# Fitting a nanobody to a peptidase C39 domain-containing protein

A histidine, able both to hydrogen-bond and to stack against other rings, stood on a helix at the chosen site of a peptidase C39 domain-containing protein. Around it lay hydrophobic side chains, charged groups and exposed loop backbone. The binder was a 116-residue nanobody, numbered here sequentially rather than by an antibody scheme.

Target sequence: MKNPQTRALMIGKYGCLAMCYLYCMGIIPESEGEMIKHISTAMDKGLLDEECTVLNASALLHFFTGKNWHVEKKEIKDISRIKGPTPVRYVYFDEKGKEHGHWVVVEDGKIVFNSISNSVCVKIGKPASARIITLYK

Starting nanobody: QVQLQESGGGLVQPGGSLRLSCAASGDISRFGRMGWYRQSPGKQRELVATIYYYGNTEHVYSVKGRFTISRENAKNAWYLQMNSLKPEDTGVYYCHALSYKREKSWGQGTQVTVSS

Structure prediction before any mutation:
Amino acid sequence: MKNPQTRALMIGKYGCLAMCYLYCMGIIPESEGEMIKHISTAMDKGLLDEECTVLNASALLHFFTGKNWHVEKKEIKDISRIKGPTPVRYVYFDEKGKEHGHWVVVEDGKIVFNSISNSVCVKIGKPASARIITLYK
Amino acid sequence: QVQLQESGGGLVQPGGSLRLSCAASGDISRFGRMGWYRQSPGKQRELVATIYYYGNTEHVYSVKGRFTISRENAKNAWYLQMNSLKPEDTGVYYCHALSYKREKSWGQGTQVTVSS
């Protein structure tokens, strides 16, 4: 679907991991509109699907940086030992047991990027997993 | 730390053109974002144009259609072609870069003066 309004809605709803990856790579736009353009470009290249699913994290990062990155999924229980900018998924479970998640960037044990400033997942949830990004030789 | 040095500034009449260059002391492929800022007297430094590693460019509204940012990886440089210059474009122009480790680099600035 190529409707700009539908695409912007999908990015706002589901784009937090992709935004975290861009943030970690220094793609820090001056506006929300610029971020939407970057994510839309990745969708046009087939690096994200229409729901902003990151299809291949290393390929996404390579497109934006020209460098070869390895991305490892790692379960975590806290953010205190995270040094470099790292996407971290916060999770809480509602009273029906449904999981809710949201991605932020953590650096030096602190959240440094959050696409949703009042995220319930961050307020009442806990860190559950990280995407560890390292540069290939 | 990569060092940045601007060149190409000067005095020009309204409607004239200038080309600014930013030379980097190292490989610019380390930068995800490269750009130009300007500072007019008595005002804060403002963004003028940005080029991203993957090729996308952005220009602020006031310069769109008149200024074009570009880069030349082989020379470790990026440029600002400024056409149809107006007195309002007068200021100190700074090149800026942001690496994938979020390290920031700034140039020293080059003066652009547009006056009749």
């Amino acid at each position: 679907m190529k409707n700009p309004q539908t695409r912007a809605l999908m990015i706002g709803k589901y784009g937090c991991l992709a935004m975290c990856y861009l943030y970690c790579m220094g793609i820090i736009p001056e506006s929300e509109g610029e971020m939407i353009k970057h994510i839309s470009t990745a969708m046009d290249k087939g690096l994200l699907d229409e729901e902003c699913t990151v299809l291949n994290a290393s390929a996404l990062l390579h497109f934006f940086t020209g460098k070869n990155w390895h991305v490892e999924k790692k379960e975590i229980k806290d953010i205190s030992r995270i040094k470099g900018p790292t996407p971290v998924r916060y999770v809480y479970f509602d009273e029906k047991g449904k999981e809710h998640g949201h991605w932020v960037v953590v650096e030096d044990g602190k959240i440094v990027f959050n696409s949703i400033s009042n995220s319930v997942c961050v307020k009442i949830g806990k860190p559950a997993s990280a995407r560890i990004i390292t540069l290939y030789k | 730390q990569v060092q940045l040095q601007e060149s190409g500034g000067g005095l020009v009449q309204p409607g004239g053109s200038l080309r600014l260059s930013c030379a980097a002391s190292g490989d610019i492929s380390r930068f995800g974002r490269m750009g130009w800022y300007r500072q007019s007297p008595g005002k804060q430094r403002e963004l003028v144009a940005t080029i991203y590693y993957y090729g996308n460019t952005e220009h602020v509204y006031s310069v769109k259609g008149r200024f074009t940012i570009s880069r030349e990886n082989a020379k470790n440089a990026w440029y600002l072609q400024m056409n149809s210059l107006k007195p309002e474009d007068t200021g100190v122009y700074y090149c800026h870069a942001l690496s994938y480790k979020r390290e920031k680099s700034w140039g020293q600035g080059t003066q652009v003066t547009v006056s009749s």

All structures and all shifts in binding were computed, and no measurement confirmed them. Each candidate was compared with the baseline, the best design up to that point.

## 1. Ser29 to Phe

Changing Ser29 to Phe in CDR1 gave a poorer predicted binder. The serine had hydrogen-bonded to the target's Lys67, a bond that a phenyl ring cannot make. The candidate could not be placed reliably on the target, so any cost of the added bulk remained uncertain.

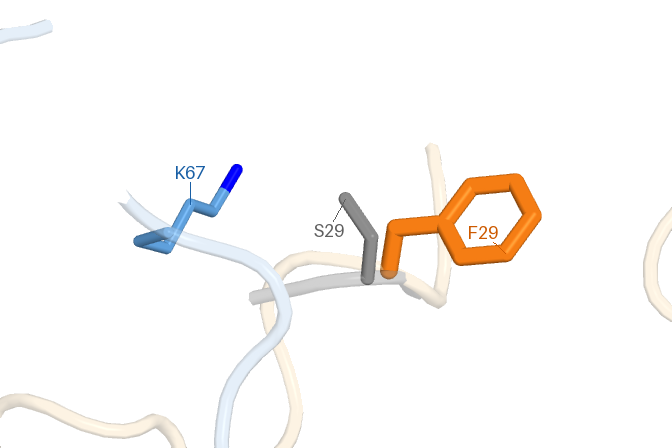
Ser29 to Phe beside target Lys67, with the old side chain gray, the new one orange and target residues blue. In every panel, a dashed line is a polar contact in that particular model; only those that persist from model to model count as bonds in the text.

## 2. Asn56 to Asp and Leu98 to Trp

With Asn56 to Asp in CDR2 and Leu98 to Trp in CDR3, computed binding went down. Asn56 had only grazed the target's His38, while Leu98 had rested on its Gly26 and Ile28. No dependable model emerged, and either the new charge or the larger ring could have been responsible.

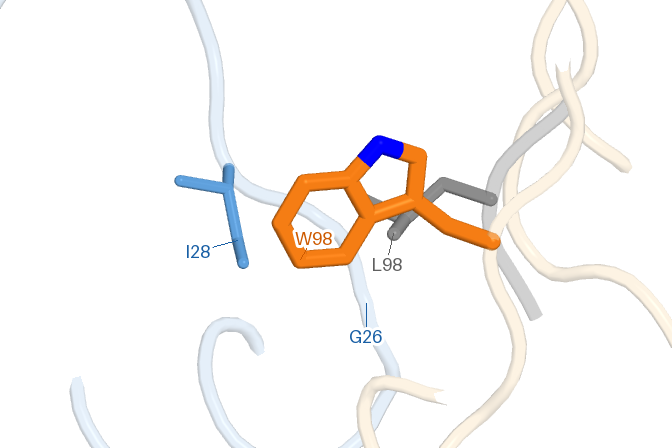
Leu98 to Trp near target Gly26 and Ile28.

## 3. Tyr52 to Trp and Tyr54 to Leu

Tyr52 to Trp and Tyr54 to Leu, both in CDR2, made predicted binding much weaker. Both tyrosines had lain against the target's His38. Tyr52 had also touched Ile27 and hydrogen-bonded to Glu34, while Tyr54 had hydrogen-bonded to the histidine and reached Thr41, Phe63 and Phe64. The new arrangement was unresolved, and the two effects could not be separated.

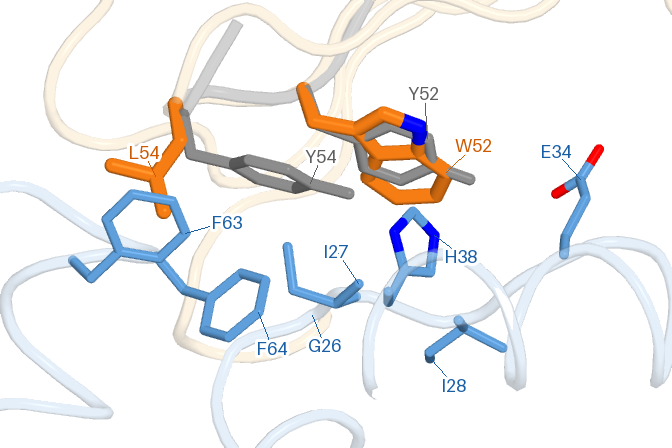
Tyr52 to Trp and Tyr54 to Leu, overlaid on the baseline pose, near target Ile27, Glu34, His38, Phe63 and Phe64.

## 4. Tyr53 to Phe

Tyr53 to Phe in CDR2 left computed binding essentially unchanged, and the baseline stayed. Either ring lay along the target's Phe64, Thr65 and Gly66, suggesting that the hydroxyl contributed little.

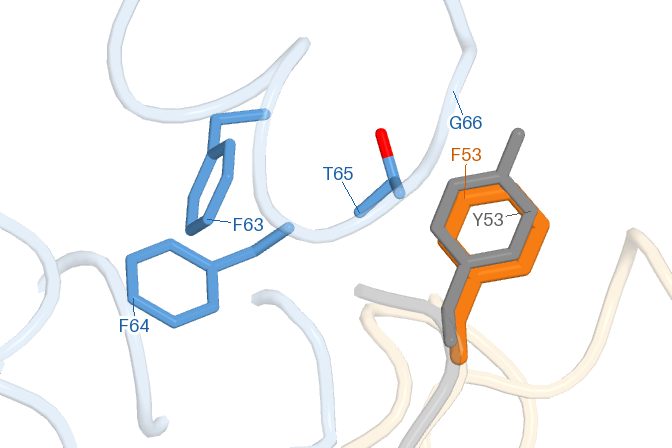
Tyr53 to Phe beside target Phe64, Thr65 and Gly66.

## 5. Tyr53 to Lys and Tyr100 to Ser

Combining Tyr53 to Lys with Tyr100 to Ser in CDR3 was expected to reduce affinity. The changes removed one ring from the target's Phe64 to Gly66 stretch and another from its Met25, Lys67 and Trp69. Lost packing was a plausible cause, but without a trustworthy model neither change could be singled out.

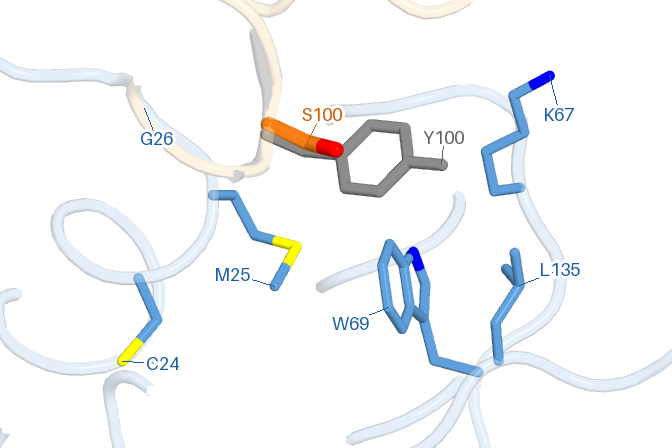
Tyr100 to Ser, overlaid on the baseline pose, near target Met25, Lys67 and Trp69.

## 6. Tyr54 to Ile

Tyr54 to Ile produced a better predicted binder and became the baseline. Isoleucine kept the packing against the target's His38, Phe63 and Phe64, giving up the Thr41 contact and the hydrogen bond to His38.

Nearby, the binder's Tyr52 reached target Pro29, and Asn56 settled against His38 and hydrogen-bonded to Glu34. The binder's Glu58 lost a salt bridge to target Lys37 but also escaped a close approach to the like-charged Glu34. A compact hydrophobic group may have let the whole loop seat better.

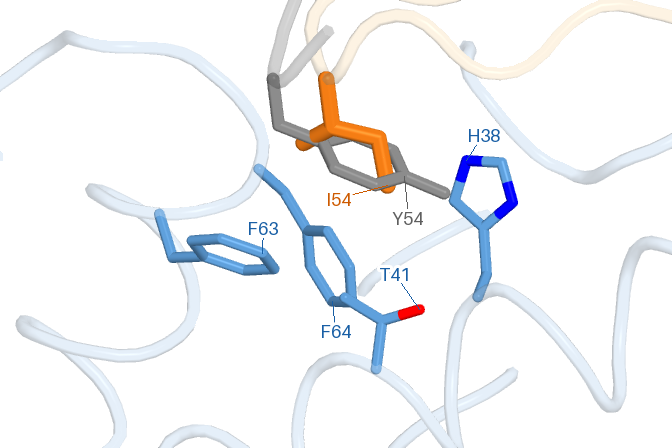
Tyr54 to Ile among target His38, Thr41, Phe63 and Phe64.

## 7. Tyr52 to Thr

Computed binding fell steeply with Tyr52 to Thr. In the baseline, the tyrosine lay among the target's Ile27, Pro29, Glu34 and His38 and hydrogen-bonded to the backbone of its Glu30. Threonine was probably too short to span these partners, although its placement was uncertain.

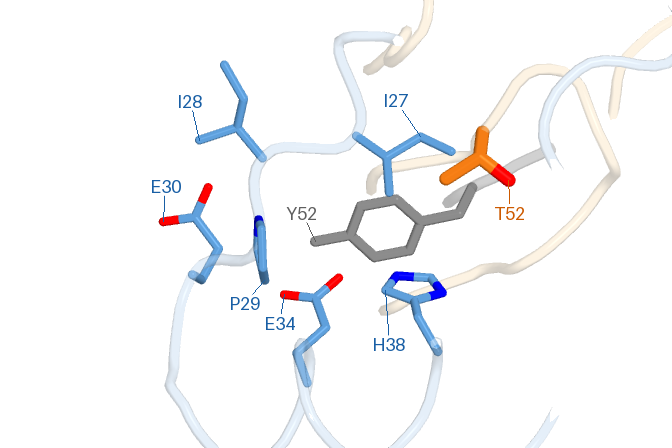
Tyr52 to Thr among target Ile27, Pro29, Glu30, Glu34 and His38.

## 8. Tyr52 to Leu and Tyr53 to Asn

Tyr52 to Leu together with Tyr53 to Asn yielded a far poorer predicted binder. Leucine could not reproduce the hydrogen bond to the target's Glu30 backbone, and asparagine offered no ring to lay along Phe64 to Gly66. No convincing complex was found. The previous candidate cast suspicion on position 52, but this pair did not isolate it.

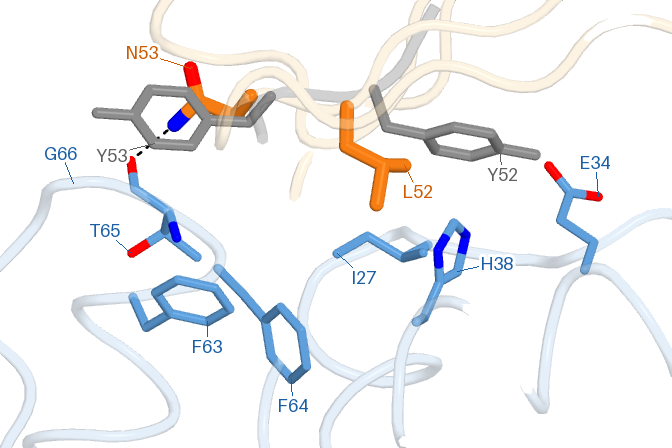
Tyr52 to Leu and Tyr53 to Asn near target Ile27, Glu34, His38, Phe64 and Thr65.

## 9. Tyr100 to Phe

Predicted binding was stronger after Tyr100 to Phe, and the change was kept. The ring still met the target's Met25, Lys67 and Trp69, but exchanged Leu135 for Ile27 and Thr65, while the binder's Tyr52 let go of Ile27. Without a hydroxyl to accommodate, the ring apparently fitted this largely nonpolar patch more closely.

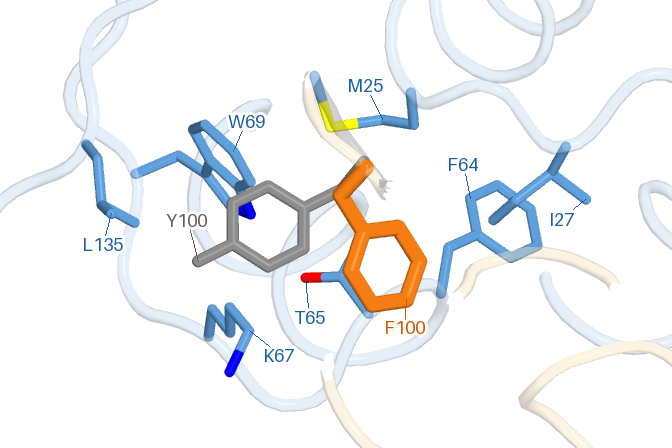
Tyr100 to Phe among target Met25, Ile27, Thr65, Lys67, Trp69 and Leu135.

## 10. Tyr52 to Asn

Tyr52 to Asn was expected to reduce affinity greatly. The tyrosine had packed against the target's Pro29, Glu34 and His38 while bonding to its Glu30 backbone. Asparagine can hydrogen-bond too, but presumably lacked the reach and flat surface needed. Its position could not be established.

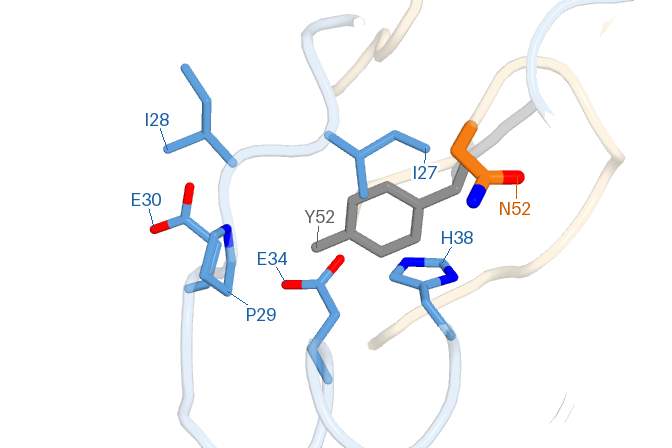
Tyr52 to Asn near target Pro29, Glu30, Glu34 and His38.

## 11. Tyr53 to Ser

With Tyr53 to Ser, computed binding went up, setting a new baseline. Packing along the target's Phe64, Thr65 and Gly66 gave way to a hydrogen bond with the Phe64 backbone. The ring was thus dispensable, and a short hydroxyl side chain seemed better matched to the exposed main chain.

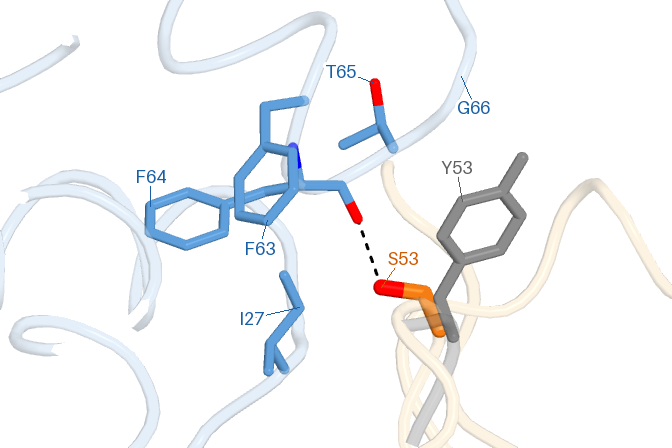
Tyr53 to Ser beside target Phe64, Thr65 and Gly66.

## 12. Arg30 to Glu and Leu98 to Val

Arg30 to Glu in CDR1, paired with Leu98 to Val, was expected to enhance affinity, and both were carried forward. The arginine had made no lasting contact, whereas the glutamate formed a salt bridge with the target's Lys67. Valine kept the contact with target Gly26 but lost Ile28.

Elsewhere, the binder's Asn56 gained packing against target Lys37, and a recurring close approach between binder Glu58 and target Glu34 eased. The salt bridge offered an attractive explanation, but neither change was tested alone.

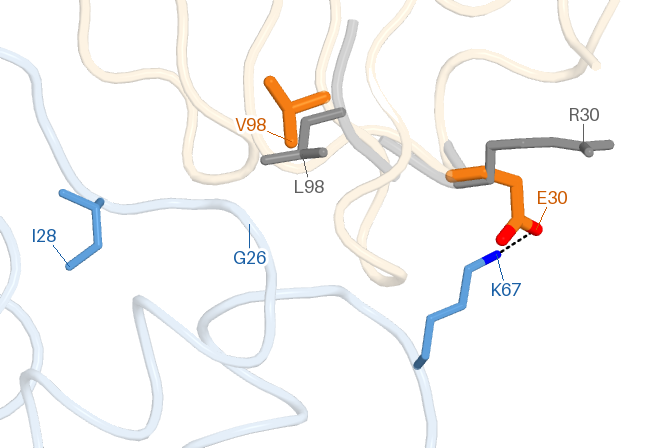
Arg30 to Glu and Leu98 to Val with target Lys67, Gly26 and Ile28.

## 13. Tyr52 to Thr

On the updated baseline, Tyr52 to Thr again left predicted binding much weaker. This time a model could be interpreted: threonine touched the target's Ile27 and His38 but lost Pro29, Glu34 and the bond to the Glu30 backbone.

The binder's Ser29, Asn56 and Glu58 each lost hydrogen bonding as well. New polar contacts, from its Arg33 to target Glu34, Tyr37 to Glu30 and Asn56 to Thr41, did not compensate. The tyrosine therefore appeared to hold its neighbors in register.

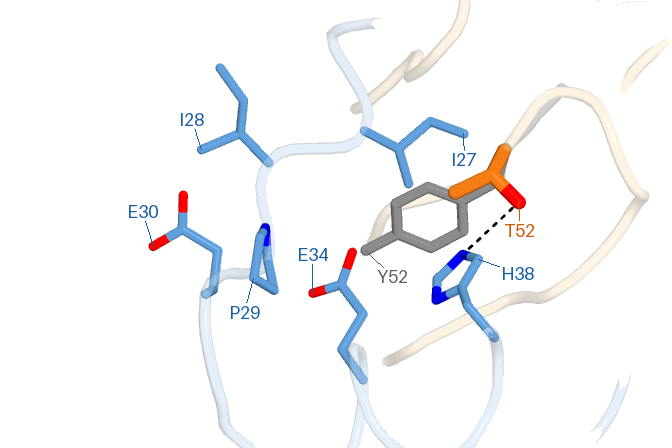
Tyr52 to Thr among target Ile27, Pro29, Glu30, Glu34 and His38.

## 14. Glu58 to Ser

Glu58 to Ser in CDR2 made a poorer predicted binder. The glutamate had hydrogen-bonded to the backbone of target Glu30 and Ser31 and to the Ser31 side chain, while packing against Glu30 and Glu34. Serine merely brushed Glu34, and the binder's Ser29 lost its bond to target Lys67. Those hydrogen bonds seemed to justify an acid even among acidic neighbors.

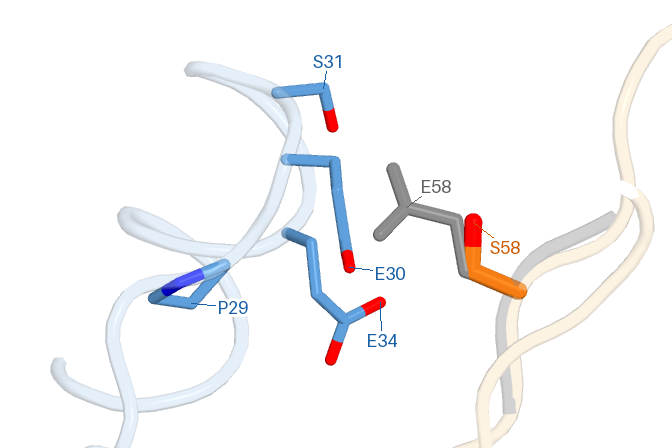
Glu58 to Ser near target Glu30, Ser31 and Glu34.

## 15. Phe100 to Arg

After Phe100 to Arg, computed binding dropped sharply. Arginine still touched the target's Met25, Thr65 and Lys67, but lost Ile27 and Trp69 and brought a positive charge close to the lysine. The binder's Asn56, Val98 and Arg102 also shed contacts, though Ile54 gained target Thr41. Repulsion and lost aromatic packing probably both contributed.

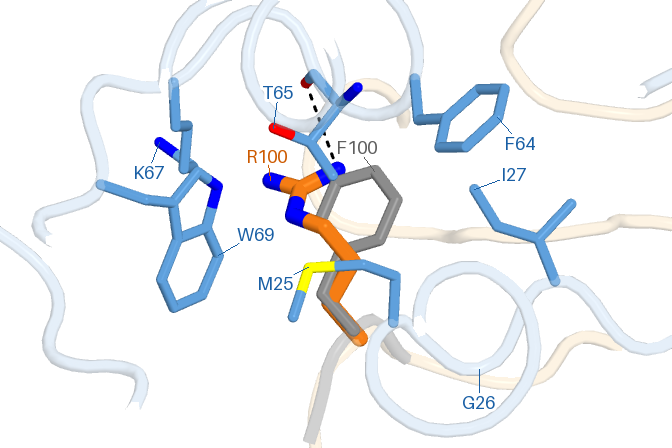
Phe100 to Arg among target Met25, Ile27, Thr65, Lys67 and Trp69.

## What the target favored

Candidate 12 was the best overall, a far better predicted binder than the start, with a confidently modelled interface. It carried Arg30 to Glu, Tyr53 to Ser, Tyr54 to Ile, Leu98 to Val and Tyr100 to Phe.

Final nanobody: QVQLQESGGGLVQPGGSLRLSCAASGDISEFGRMGWYRQSPGKQRELVATIYSIGNTEHVYSVKGRFTISRENAKNAWYLQMNSLKPEDTGVYYCHAVSFKREKSWGQGTQVTVSS

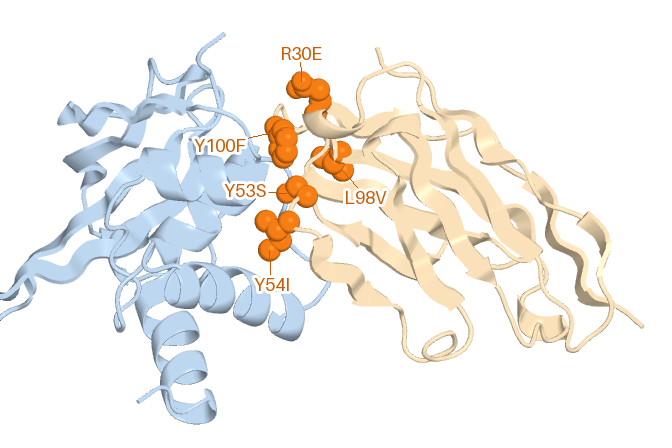
The final complex, with the target pale blue, the binder pale orange and the changed side chains shown as orange spheres.

The predictions favored tyrosine at binder position 52, spanning the target's His38 and Glu30 backbone. Around it they preferred serine at 53 for the Phe64 backbone, a compact hydrophobic isoleucine at 54 against Phe63 and Phe64, and glutamate at 58 to reach Ser31. Position 100 did best with a nonpolar aromatic ring beside target Met25 and Trp69.

Near target Lys67, the models favored a hydrogen-bonding serine at binder position 29. Glutamate at 30 and valine at 98 were supported only as a pair. The binder's Arg33 and Arg102 formed salt bridges with target Glu30 and Glu107, respectively, but were never varied.

Above all, the predictions argued against replacing Tyr52 or placing a positive charge at 100, and also against shortening Glu58 or putting a bulky nonpolar ring at 29.